The target is an SCP2 domain-containing protein from Chloroflexota.

Target sequence: MSFFSSSQQFYATARALFDQVQAEYPQAAEDVRKAKLLIRFNCTDPDAIIMINGRKKPASVTYGENRIRPEVDVDLTTDTLHYILLGELRLAKALKTKELKVHGPMRKVLAVTELFHQCQAIYPRILREQGLIL

Starting nanobody, numbered sequentially along the chain: QVQLVETGGGLVQAGGSLRLSCAASGNISDDYIMGWYRQAPGKQRELVAAIFLPDYIDYADSVQGRFTISRDNAKNAVYLQMNSLTPEDTAVYFCNAKLFYRSRGDGKYDYWGQGTQVTVSS

Structure prediction before any mutation:
Amino acid sequence: MSFFSSSQQFYATARALFDQVQAEYPQAAEDVRKAKLLIRFNCTDPDAIIMINGRKKPASVTYGENRIRPEVDVDLTTDTLHYILLGELRLAKALKTKELKVHGPMRKVLAVTELFHQCQAIYPRILREQGLIL
Amino acid sequence: QVQLVETGGGLVQAGGSLRLSCAASGNISDDYIMGWYRQAPGKQRELVAAIFLPDYIDYADSVQGRFTISRDNAKNAVYLQMNSLTPEDTAVYFCNAKLFYRSRGDGKYDYWGQGTQVTVSS
């Protein structure tokens, strides 16, 4: 049984997370913007698509289907993303078990390191604010 | 807690080869992305090659097909085989270990070596 009960709940949580990271750590997206990175997350269970577009100033995030072709394309369940963000699922393990699939050049993937770390730092607070954990 | 030491740099004629080694004094698990960066005088540091898992390797366009990164977790080491060297490869080469997975533990998540000079004469 997945942690997120619907695509709407997942999208609301993701939107709150990225908005808060941009508000609290506007420098975190700088590497993504400087790299002009286009990265897409194709989530299942529930279905969701998130695109981070570093070719805009400021970098933008879209939720749902879009026509932009990504440079880095990531496949995972929403549970996999959830436990990675909580630090409860190791990245190397997720890749080895194919719970996480990443397609695209590693140098572009490295551009999200700081943004990812800030998302990890803020994510538990977002979950509490959305009423999803105590 | 992780110290990285590069060896294998030196002077080589164009067309020659060098093998750089990076020995880690602490445990570098599968969770670290290991990389080689280089910095030429007056230029910004640039990624040369990165390795996470055997299936997750990337190279800068300028070195693709000439350089090979590899990793030996049993020896706690990372290597860069550099072939067909040109004077444009002249730089200080740095080993890097970067951890994406953060926990509440102490310690650094991004470690750098001191660098090793590679000079390619024409």

Everything said here about structures and binding comes from computational prediction, not measurement.

## Step 1: Y56F/Y59N

In the binder's CDR2, Y56 lies against target L95, V102 and M106, and the backbone of Y59 hydrogen-bonds to target R107. Would Y56F/Y59N be predicted to disrupt binding?

Yes, modelled binding weakens, so the starting design remains the parent, the best design so far. F56 keeps only L95, and N59 has no lasting contact. Either loss could be responsible.

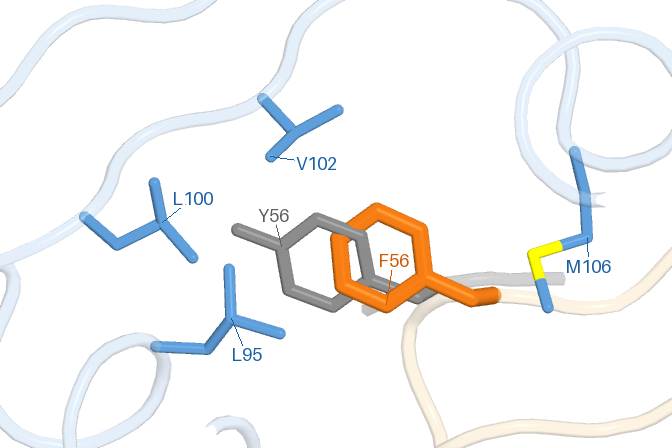
Y56F is shown near target L95, V102 and M106, with the old side chain gray, the new one orange and target residues blue. The close-ups each come from a single predicted structure, whose polar contacts are dashed; the description keeps to bonds found in a majority of the models.

## Step 2: L53Y/F100R

Binder L53, in CDR2, touches target L95 and K96. F100, in CDR3, rests on target L91, V109, L110 and T113, and its backbone hydrogen-bonds to H117. Would the binder be expected to bind better or worse after L53Y/F100R?

Far worse, and the parent stays. The variant cannot be placed reliably on the target. Burying a charged arginine in a largely hydrophobic patch is probably costly, though the bulkier Y53 may contribute.

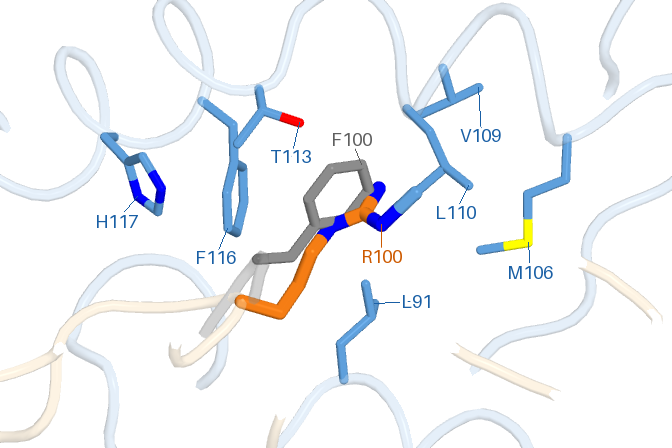
F100R is shown with target L91, V109, L110, T113 and H117.

## Step 3: A50G/L99M

Binder A50, in CDR2, only grazes target M106 and L110, while L99, in CDR3, hydrogen-bonds to target H117 through its backbone. Does A50G/L99M represent an improvement in predicted binding?

No, it is about the same, and the parent is kept. G50 still grazes M106 and M99 retains the backbone bond, although binder Y56 slips off L95. Neither original side chain seems to contribute much.

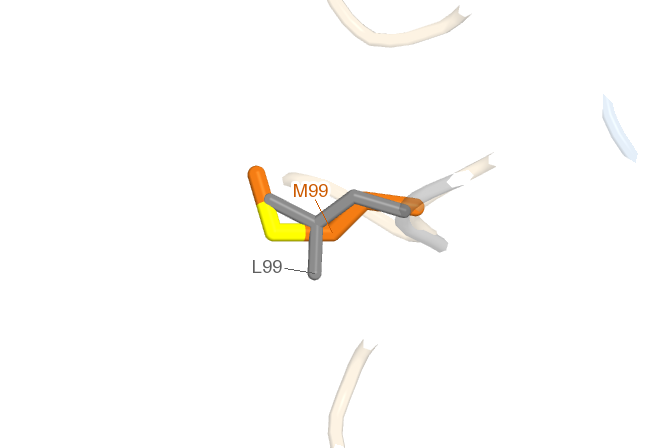
L99M is shown with no target residue near enough to be drawn.

## Step 4: I33L/K98D

Binder I33, in CDR1, sits against target M106 and L110, and binder K98, in CDR3, against L110 and T113. Is the I33L/K98D version predicted to be a better binder than the parent?

No, a poorer one, and it is dropped. L33 keeps only L110, and D98 merely brushes T113 and H117. Aspartate is probably too short and polar to replace lysine's hydrocarbon stem, and new contacts elsewhere do not appear to compensate.

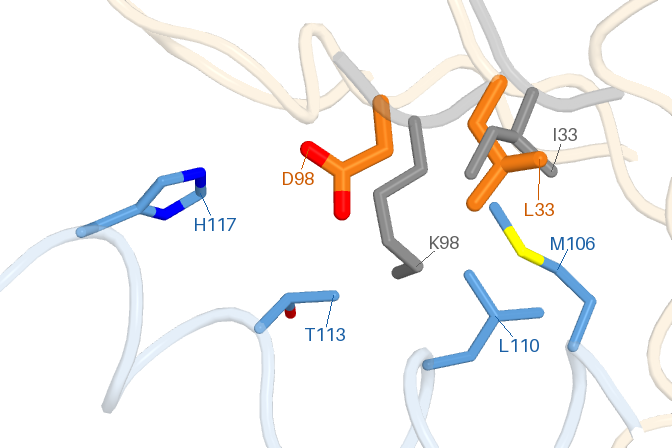
I33L/K98D is shown with target M106, L110, T113 and H117.

## Step 5: D30W/D31I

In CDR1, binder D30 forms a salt bridge with target K96, and D31 forms one with target R90. Does D30W/D31I hurt or help predicted binding?

It hurts badly, so the parent stands. No trustworthy bound arrangement emerges. Hydrophobic side chains cannot pair with these two positive charges, which suggests that the acidic pair helps anchor the binder.

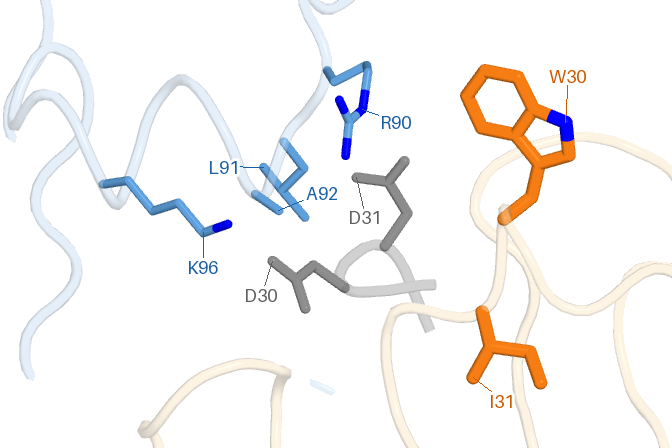
D30W/D31I is laid onto the parent's pose, near target R90 and K96.

## Step 6: K98H/R102N

Binder K98 contacts target L110 and T113, while R102, also in CDR3, only skims target G87, H117 and Q120. Would K98H/R102N disrupt binding in the model?

No, it enhances predicted binding, and this variant becomes the parent. H98 keeps both contacts and adds a hydrogen bond to T113. N102 settles against Q120 and makes a backbone hydrogen bond to it. Both substitutions also remove positive charge, which may suit a site rich in lysine and arginine, but their effects cannot be separated.

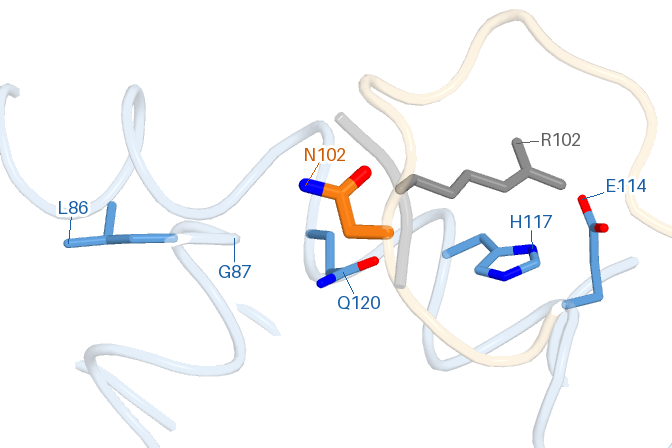
R102N is shown with target G87, H117 and Q120.

## Step 7: Y56E/D58S

Binder Y56 now covers target L95 and V102. D58, also in CDR2, touches target M106, hydrogen-bonds to the backbone of M106 and R107, and forms a salt bridge with R107. Would modelled binding be better or worse after Y56E/D58S?

Worse, apparently, so neither is kept. E56 hardly reaches M106, and S58 retains only its packing there. Binder Y59 also loses its bond to R107. Giving up both hydrophobic cover and a polar network is the likely cost.

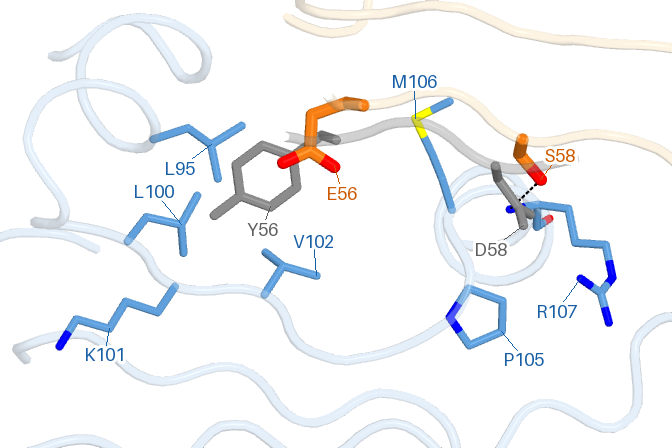
Y56E/D58S is shown with target L95, V102, M106 and R107.

## Step 8: L53P/N102T

Binder L53 nestles against target A92, L95 and K96, and N102 touches and hydrogen-bonds to target Q120. Is L53P/N102T a computed improvement in binding?

No, a regression, and the parent is unchanged. P53 holds only A92, while T102 keeps the backbone bond without the packing. Neighbouring contacts shift, and binder D30 loses its salt bridge to K96. Proline's rigid ring may be reshaping CDR2.

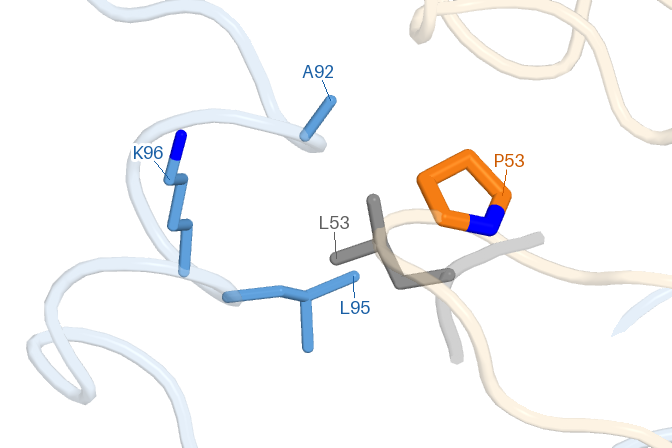
L53P is shown with target A92, L95 and K96.

## Step 9: Y101F/Y109N

In CDR3, binder Y101 leans on target R90 and hydrogen-bonds to the backbone of G87, while Y109 lies on target T113 and H117. Is the Y101F/Y109N version expected to bind better than the parent?

No, it is the poorer binder in the prediction and is set aside. F101 touches more of the target (G87, L89, R90, F116 and Q120) but has no hydroxyl to bond with G87. N109 hydrogen-bonds to H117 but leaves T113. The lost bond or the lost aromatic cover may outweigh the gains.

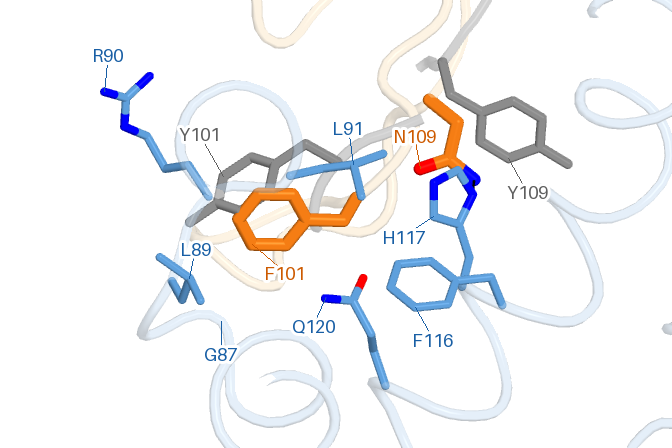
Y101F/Y109N is shown with target G87, R90, F116, H117 and Q120.

## Step 10: A50T/F100R

Binder A50 just brushes target M106. F100 sits among target L91, V109, V112, T113 and F116, with its backbone bonded to H117. Is A50T/F100R expected to hurt or help binding?

It hurts greatly, and the parent is retained. As in step 2, no reliable complex is predicted. F100R is common to both variants, so a buried charge is the likeliest cause, although it is never tested alone.

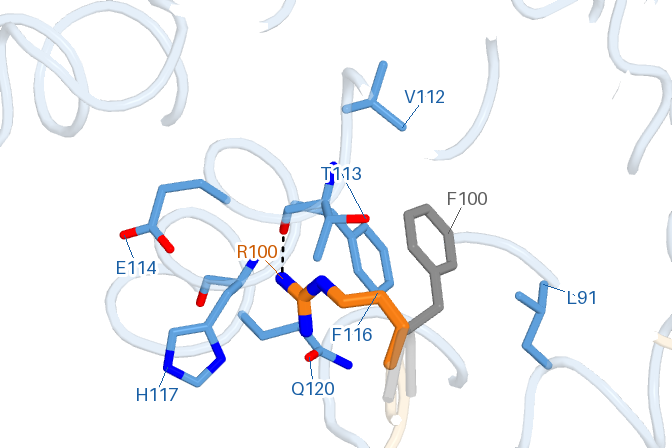
F100R is shown with target L91, V112, T113, F116 and H117.

## Step 11: Y101Q

Binder Y101 still rests on target R90 and bonds to the backbone of G87. Would Y101Q be expected to disrupt binding?

No, predicted binding improves, and Q101 is carried forward. It hydrogen-bonds to the backbone of target I84, L89 and L91 and fits against L91 and F116. As the only substitution, it earns the credit. Its slim, flexible side chain likely brings an amide to backbone groups that neither aromatic ring can satisfy.

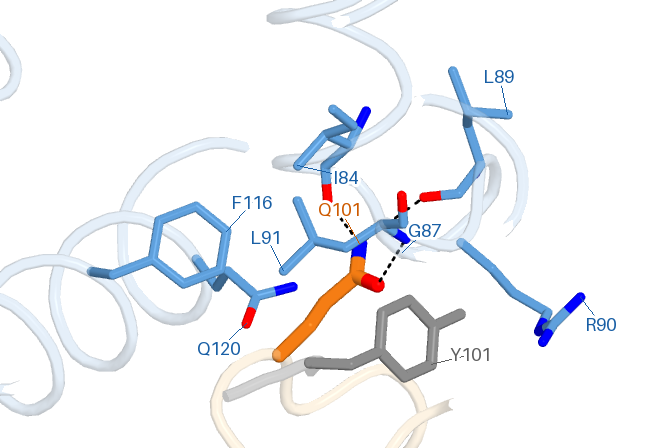
Y101Q is shown with target I84, L89, L91 and F116.

## Step 12: Y56H/Q101Y

Binder Y56 lies on target L95 and V102, and Q101 bonds to the backbone of target I84, L89 and L91. Is binding predicted to be better or worse after Y56H/Q101Y?

Worse, so the parent remains. Y101 returns to R90 without those hydrogen bonds, and H56 makes only glancing contact with L95 and M106. Undoing step 11 probably explains at least part of the decline.

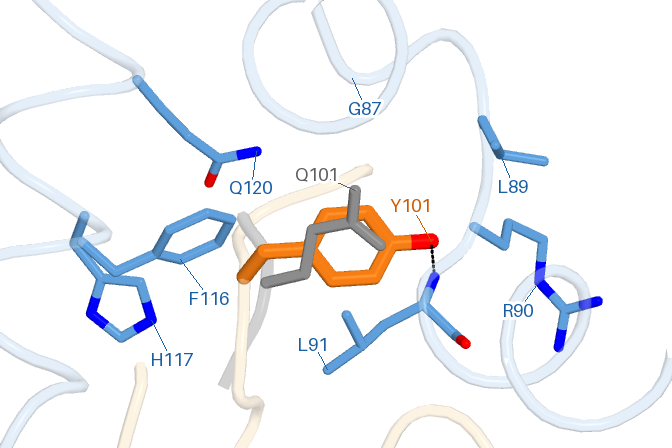
Q101Y is shown with target L89, R90, L91 and F116.

## Step 13: D55V/Y56L

Binder D55, in CDR2, scarcely touches target K98, while Y56 spans target L95 and V102. Does D55V/Y56L improve on the parent's modelled binding?

No, it is a regression and is discarded. V55 makes no stable contact, and L56 reaches only L95. Every replacement tried at position 56 loses V102, which suggests that tyrosine's reach matters, though each comes with another substitution.

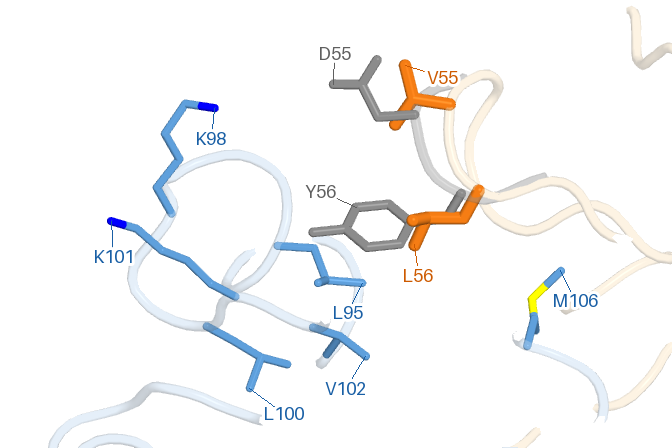
D55V/Y56L is shown with target L95, K98 and V102.

## Step 14: A50L/F100L

Binder A50 has only marginal contact with target M106, and F100 is surrounded by target L91, V109, V112, T113 and F116. Is the A50L/F100L version a better binder by prediction?

Yes, and it becomes the parent. L50 reaches M106, R107 and L110, apparently filling space that alanine leaves empty. L100 gives up V109 and V112 but keeps the other contacts and makes a backbone bond to H117. The added packing at position 50 is a plausible reason, but neither substitution is tested separately.

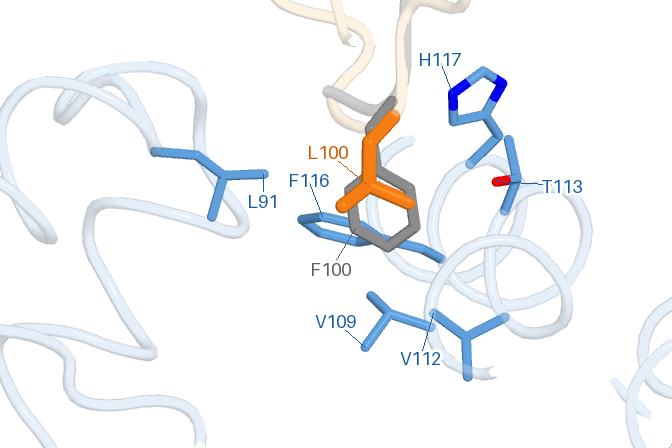
F100L is shown with target L91, T113, F116 and H117.

## Step 15: D55Q/I57V

In CDR2, binder D55 grazes target K98 and I57 grazes target M106. Does D55Q/I57V hurt or help computed binding?

Neither, and the parent is kept. Q55 has no persistent contact, and V57 brushes M106 as before. Both positions seem peripheral to the interface.

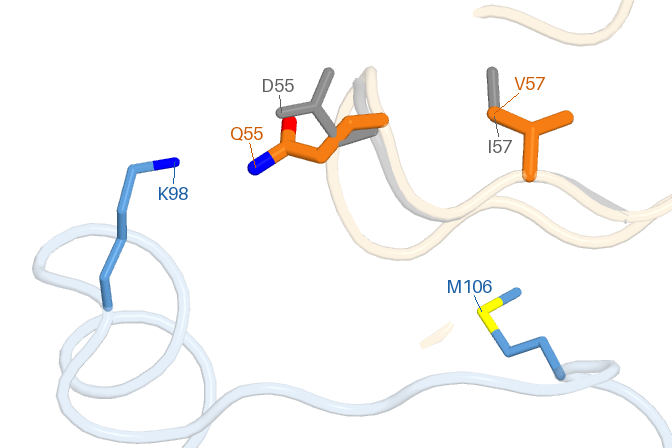
D55Q/I57V is shown with target K98 and M106.

## What the target wants

The best design, from step 14, carries A50L/K98H/F100L/Y101Q/R102N. It is predicted to bind far better than the starting nanobody, with a confidently modelled interface.

Final sequence: QVQLVETGGGLVQAGGSLRLSCAASGNISDDYIMGWYRQAPGKQRELVALIFLPDYIDYADSVQGRFTISRDNAKNAVYLQMNSLTPEDTAVYFCNAHLLQNSRGDGKYDYWGQGTQVTVSS

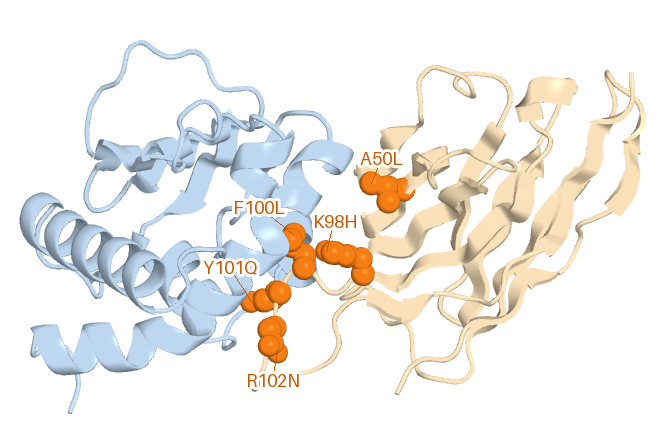
The final complex is shown with the target pale blue, the binder pale orange and side chains that differ from the start as orange spheres.

The predictions favor hydrophobic cover for target L91, L95, M106, L110 and F116, supplied by binder I33, L50, F52, L53 and leucine or phenylalanine at 100. They also favor tyrosine at 56, reaching target V102, and at 109, lying over T113 and H117.

Around this core, the models prefer acidic side chains at binder 30, 31 and 58, facing target R90, K96 and R107. In CDR3 they favor neutral polar residues: H98 at target T113, N102 at Q120 and, most clearly, Q101 bonding to the backbone of I84, L89 and L91. Binder positions 55, 57 and 99 appear more tolerant.

The predictions argue most strongly against arginine at binder position 100 and against making both CDR1 aspartates hydrophobic. More tentatively, since these changes come in pairs, they disfavor proline at 53, aspartate at 98, and replacing Y56 or D58.